Engineer: The target is mono-oxygenase ydhR from Aquimarina: MQGERTIVHLKFQSTLTELELKKIVENRKEKVREIKGLFSFYCHYNDETKTLGATYIFENIDLARAYIGNFMINGLGPKYGIIPMTLKIDMAQIKKEFQF

The starting nanobody, numbered sequentially, is: QVQLQESGGGLVQAGGSLRLSCAASGSTSNVLAFGWYRQAPGKEREFVAGIFISGSTVYADSVKGRFTISRDNDTVYLQMNSLKPEDTAVYYCAANAITSGSLTVNEKYWGQGTQVTVSS

A model of the two together, with the target as the first chain:
């Protein structure tokens, strides 16, 4: 009922190939499992715009902020070859959820 | 509210070197990364090099080994060595920042550009 869970969308273009990025994501599988407050993690790629990204569902906004701040500020971004001006991060709290 | 001002452009012979500078001012504490882009006549603007606040760097394949991006506080540099006529372009400094009062990384700032011309 409380809309406190947080969706994070992260998108960017990269200097790396799709294969290189898949390897990096696969090597993080164990560490993604350990992310505090993470309910769901989706990797995605838009072939039309050559845009890669991830969607996270966190327990709350504070945990989402902590993870994303650490991801970007502590040097994890360069491992993905992120082209800086293409980077977008959006966060929103889930206010209503339907399951079918 | 970040202002970016480039300097150091000019005319240089092929094989030569040039160093571009970008002075950032304003609310620079919100910047997460700086970059250099370039645009040649009749072409789209393309990425050249980027530097994150962590010190990590990213380069376009066309400039790897020849160009070096670096940062000293709010001044960003692009050292360009072994210049080719194909490097002729207007070079732009750019910054990507956190939106003030927001949870997003979506603020983008551009300088006015500096011309680099490489003659054969």
């Amino acid at each position: 009922m409380q809309g406190e869970r947080t969706i994070v969308h992260l998108k960017f273009q990269s200097t790396l190939t799709e294969l290189e990025l898949k390897k990096i994501v696969e090597n993080r599988k164990e560490k993604v499992r350990e992310i505090k407050g993470l309910f769901s993690f989706y990797c995605h790629y838009n072939d039309e715009t050559k845009t890669l990204g991830a969607t996270y569902i966190f327990e709350n906004i504070d945990l989402a902020r902590a993870y994303i701040g650490n991801f970007m500020i502590n040097g994890l971004g360069p491992k993905y070859g992120i082209i800086p001006m293409t980077l977008k991060i959006d966060m929103a709290q889930i206010k209503k959820e339907f399951q079918f | 509210q970040v202002q970016l001002q480039e300097s150091g452009g000019g005319l240089v012979q092929a094989g030569g070197s040039l160093r571009l500078s970008c002075a950032a001012s304003g609310s620079t504490s919100n910047v997460l990364a700086f970059g250099w882009y370039r645009q040649a006549p009749g072409k789209e603007r393309e990425f050249v090099a980027g530097i994150f606040i962590s010190g990590s760097t990213v380069y376009a394949d066309s400039v790897k080994g020849r160009f070096t991006i670096s940062r000293d506080n709010d001044t960003v540099y692009l050292q360009m060595n072994s210049l080719k006529p194909e490097d002729t372009a207007v070079y732009y400094c750019a910054a990507n920042a956190i939106t003030s009062g927001s949870l997003t990384v979506n603020e983008k700032y551009w300088g006015q550009g500096t011309q680099v011309t490489v003659s054969s």

Analyst: All structures and binding outcomes here are model predictions, not measurements.

Engineer: Say whether the binder edits L32F+F52W raise binding.

Analyst: They do, in the prediction, and both carry forward. In CDR1, L32 has no steady contact, whereas F32 meets target M72 and L87. In CDR2, W52 keeps target I82 and P84 and adds G77, P78 and L87. Larger rings probably cover this nonpolar patch better, though neither edit is isolated.

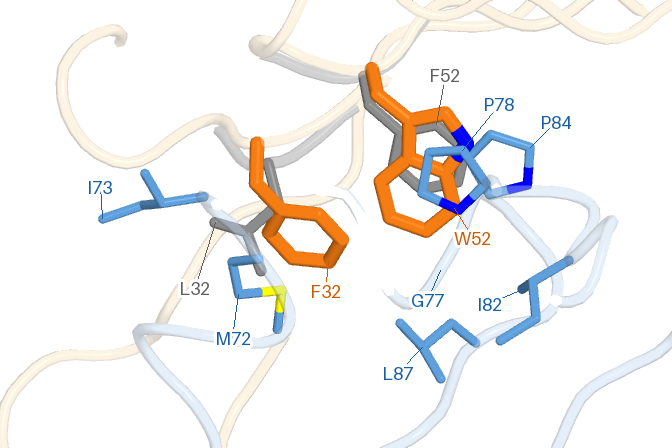
L32F+F52W near target M72, P78 and L87, with old side chains gray, new ones orange and target residues blue. In every panel, a dashed line is a polar contact in that particular model; some don't hold up in repeat predictions, and the text doesn't count them.

Engineer: Would swapping the incumbent for its V58I+K108V variant improve our hit?

Analyst: Yes, a predicted improvement, so both stay. Binder I58 extends beyond target T15 to G81 and P84. V108 gives up lysine's hydrogen bond to the target M85 backbone but still rests against that residue, suggesting that nonpolar contact suffices there.

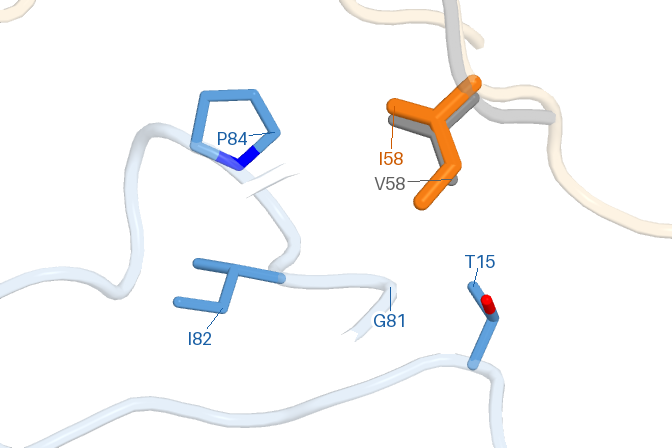
V58I beside target T15, G81 and P84.

Engineer: What would you expect from F32W+F34L?

Analyst: Expect much weaker binding. W32 adds target P84 to its partners, while L34 loses a faint contact with target M85. Binder A94 and N96 also come off M85, so loosened packing around that methionine may outweigh new backbone hydrogen bonds nearby.

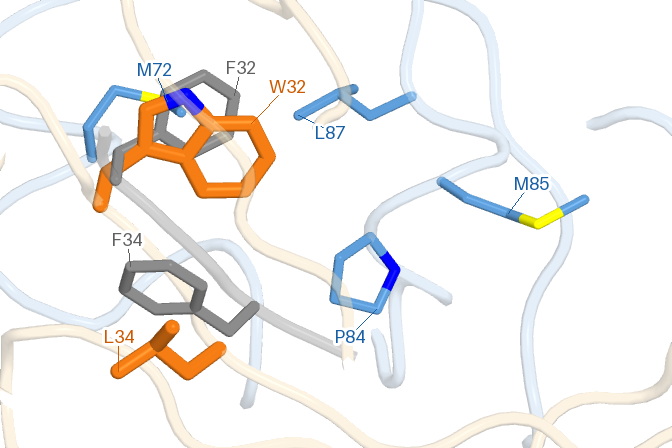
F32W+F34L with target M72, P84, M85 and L87.

Engineer: If you tried S56D+A94F, what would you anticipate?

Analyst: A predicted decline. D56 still touches target P78. F94 reaches target P84 as well as M85, but binder N96 loses M85. The ring may crowd its neighbor, or aspartate's charge may sit poorly against proline.

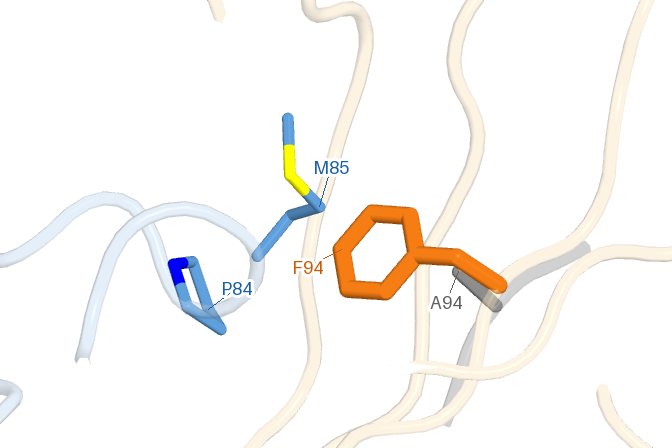
A94F beside target P84 and M85.

Engineer: Say whether I58Y+A94G raises binding.

Analyst: It doesn't; predicted binding falls sharply. Y58 hydrogen-bonds to the target P78 backbone but abandons T15 and P84. G94, lacking alanine's methyl group, only grazes target M85. The new bond apparently cannot repay the lost packing.

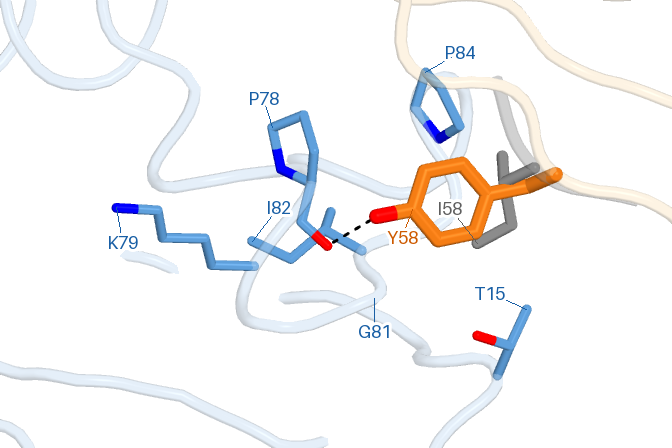
I58Y among target T15, P78, G81 and P84.

Engineer: Would swapping the incumbent for A33D+S102H improve our hit?

Analyst: No, a large predicted setback. H102 turns marginal contacts into packing against target I61 and a backbone hydrogen bond to R65. D33 stays on target P84, but binder N96 loses its bond to that proline's backbone. Burying a carboxylate where alanine sat is a plausible cost.

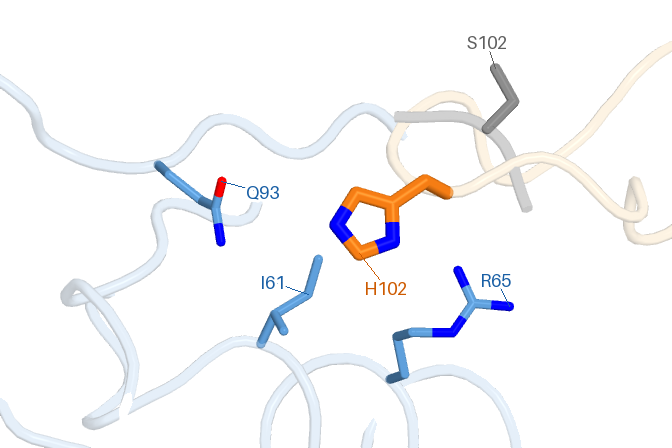
S102H near target I61 and R65.

Engineer: What would you expect if N96R+L103R were applied?

Analyst: Expect weaker binding, likely. R96 adds a hydrogen bond to the target M85 backbone, and R103 adds one to target Q93 while keeping M91. However, R103 brings positive charge close to target R65, and binder F32, I58 and V105 each lose some packing. Repulsion and poorer fit may both contribute.

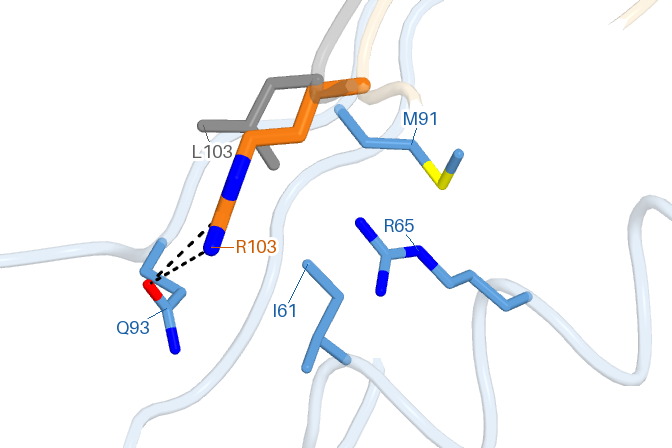
L103R with target I61, R65, M91 and Q93.

Engineer: What outcome would you anticipate for F32N+F34G?

Analyst: A steep decline in modelled binding. N32 keeps target M72 but loses L87, and binder N96 loses its bond to L87's backbone. Position 34 only brushes target M85 either way, so its phenylalanine may matter more for supporting the nanobody's fold.

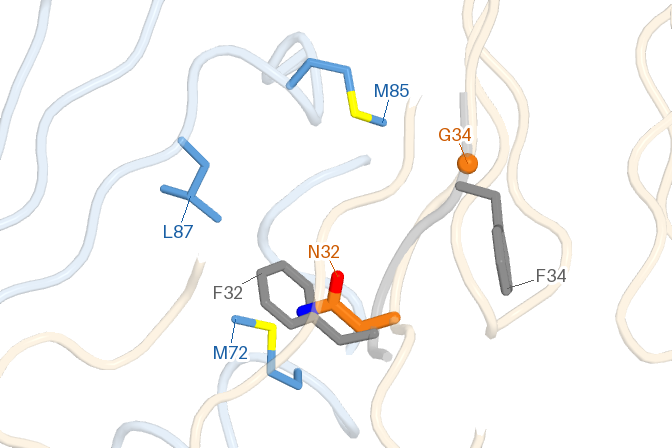
F32N+F34G with target M72, M85 and L87.

Engineer: Say whether F32W+S56A raises binding.

Analyst: It doesn't; it lowers predicted binding. W32 holds target M72 but trades L87 for I89, and A56 stays against target P78. Tryptophan may fit less well than phenylalanine, though losing serine's hydroxyl could also matter.

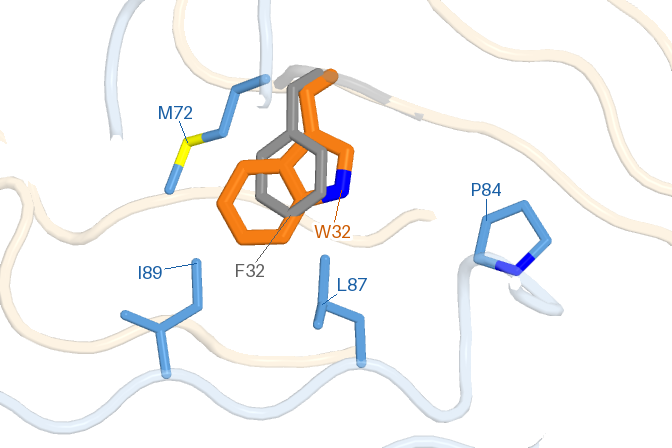
F32W near target M72, L87 and I89.

Engineer: Would the W52F+N96P variant improve on the incumbent?

Analyst: No, a major computed setback. The smaller F52 loses target I82 and L87. P96 lies against target P84 and M85 but cannot donate asparagine's hydrogen bonds to the P84 and L87 backbone. Either loss could explain the drop.

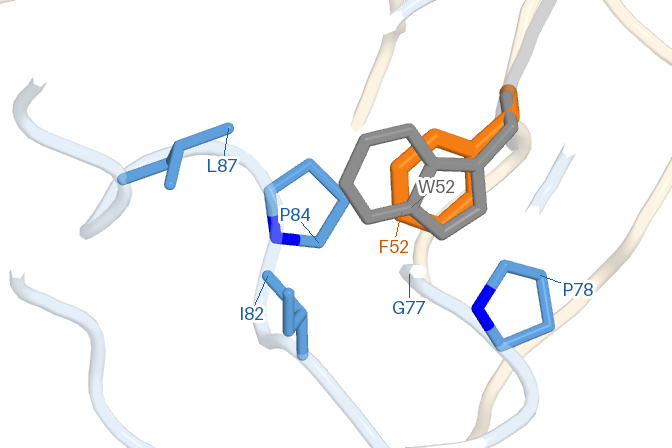
W52F with target P78, I82, P84 and L87.

Engineer: What would you expect from S54F+N96F?

Analyst: Expect far weaker binding. F54 reaches target I73, where serine had no steady partner. F96 forfeits the bonds to the target P84 and L87 backbone, and binder L103 loses its backbone pairing with target M91. Extra nonpolar surface seems a poor substitute for those bonds.

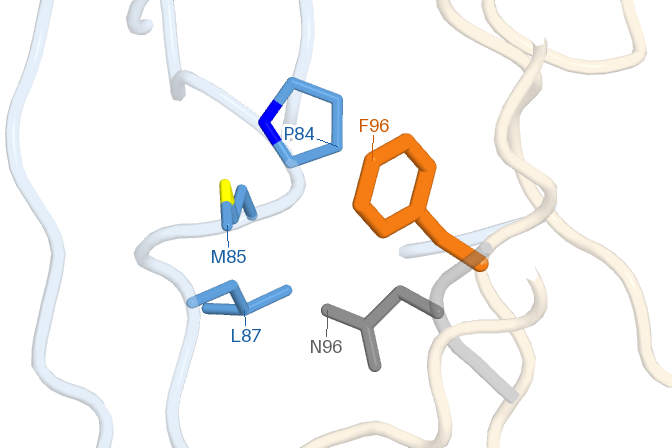
N96F beside target P84, M85 and L87.

Engineer: If you tried F32Y+I58A, what would you anticipate?

Analyst: A large predicted decline. Y32 keeps target M72 and L87, but A58 lets go of target T15, G81 and P84, and binder N96 loses its bonds to the target backbone. Shortening position 58 is a likely cost, although tyrosine's hydroxyl may share the blame.

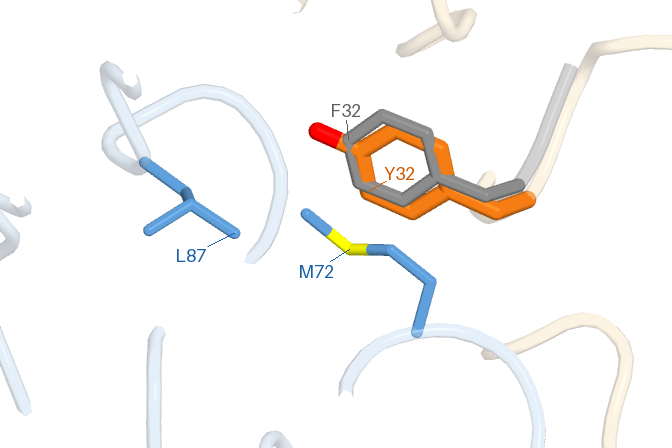
F32Y beside target M72 and L87.

Engineer: Say whether W52F+I58V raises binding.

Analyst: It doesn't; computed binding drops. Both edits restore starting residues. F52 loses target L87, and V58 merely skims target T15 and I82. This suggests that the extra reach of tryptophan, isoleucine or both is useful.

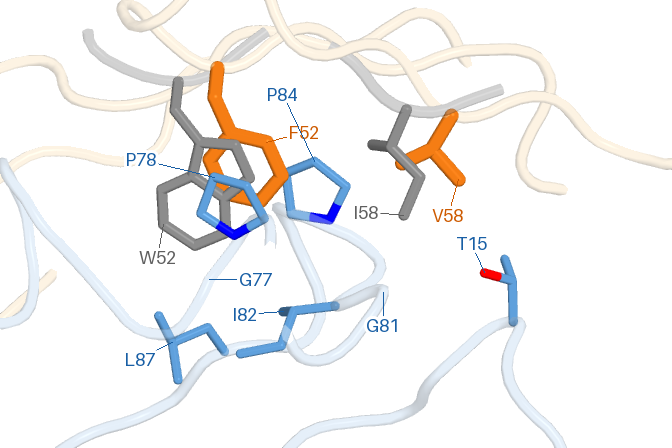
W52F+I58V with target T15, I82, P84 and L87.

Engineer: Would swapping the incumbent for G35A+T104F improve our hit?

Analyst: Yes, a predicted improvement, and this becomes the incumbent. A35's methyl group firms up a faint contact with target M85. In CDR3, T104 only skirts target K88, I89 and D90, whereas F104 lies against R65, I68 and M91. It also takes over the backbone pairing with M91 from binder L103, while binder V105 loses its pairing with target I89. The loop appears to resettle around the ring, but either edit could supply the gain.

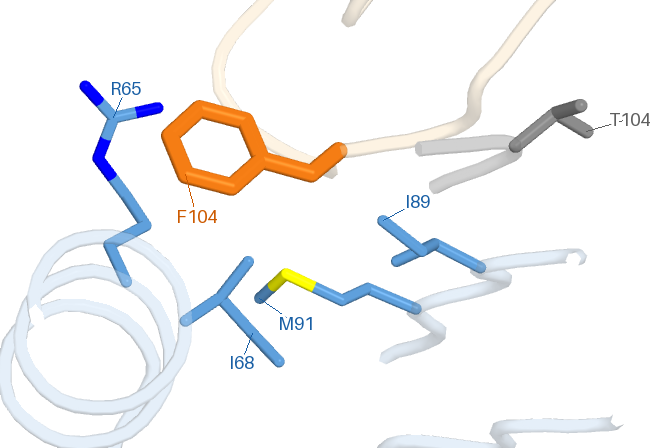
T104F near target R65, I68 and M91, with the old binder laid onto the new pose.

Engineer: What would you expect from F32S+S102L?

Analyst: Expect weaker binding, probably. L102 keeps its backbone bond to target R65 and adds packing against I61 and R65. S32 retains target M72 but loses L87 and I89. Removing the ring seems to cost more than leucine returns.

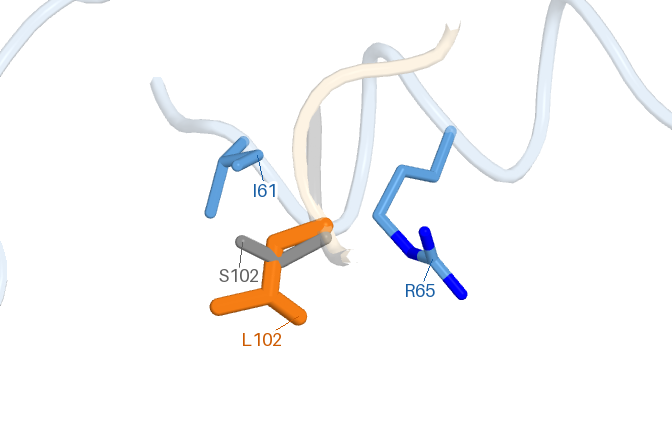
S102L beside target I61 and R65.

Engineer: And if you tried S102G+F104Y?

Analyst: Essentially no predicted change, so the incumbent stays. G102 still bonds to target R65 through its backbone, which needs no side chain. Y104 reproduces phenylalanine's contacts with target R65, I68 and M91, and its hydroxyl appears to add little.

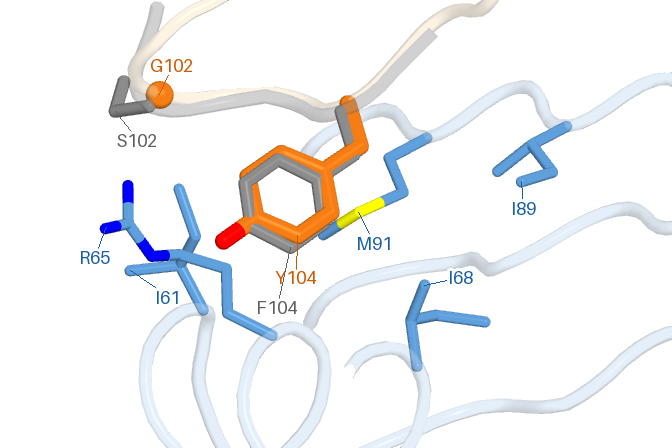
S102G+F104Y with target R65, I68 and M91.

Engineer: Which design is best overall?

Analyst: The one carrying L32F+G35A+F52W+V58I+T104F+K108V, predicted to bind far better than the start, with a confidently modelled interface: QVQLQESGGGLVQAGGSLRLSCAASGSTSNVFAFAWYRQAPGKEREFVAGIWISGSTIYADSVKGRFTISRDNDTVYLQMNSLKPEDTAVYYCAANAITSGSLFVNEVYWGQGTQVTVSS

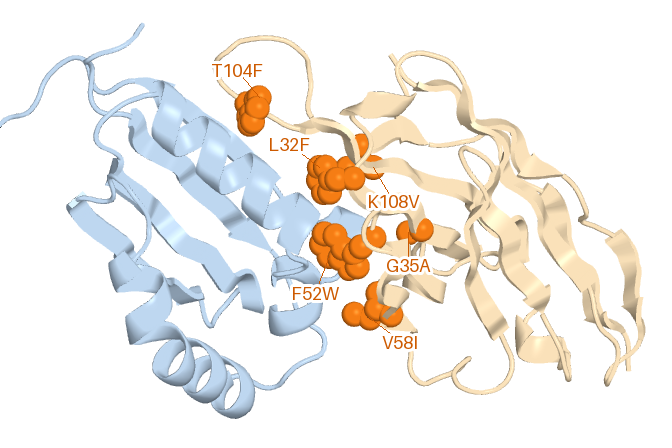
The final complex, with the target pale blue, the binder pale orange and side chains changed from the start as orange spheres.

Engineer: What does this target want from a binder?

Analyst: The predictions favor fitted nonpolar packing plus hydrogen bonds to the target's backbone, though paired edits make each preference an inference. They favor binder F32 against target M72, L87 and I89; W52 against target P78, I82, P84 and L87; and phenylalanine or tyrosine at 104 against target R65, I68 and M91. Binder I58 suits target T15, G81 and P84, while compact A35, A94 and V108 surround target M85. Binder N96 supplies bonds to the target P84 and L87 backbone.

They disfavor designs that shrink binder 32, 52 or 58, enlarge 32 or 58 further, or replace F34, A94 or N96. They also disfavor negative charge against target P78 or P84, and positive charge beside target R65.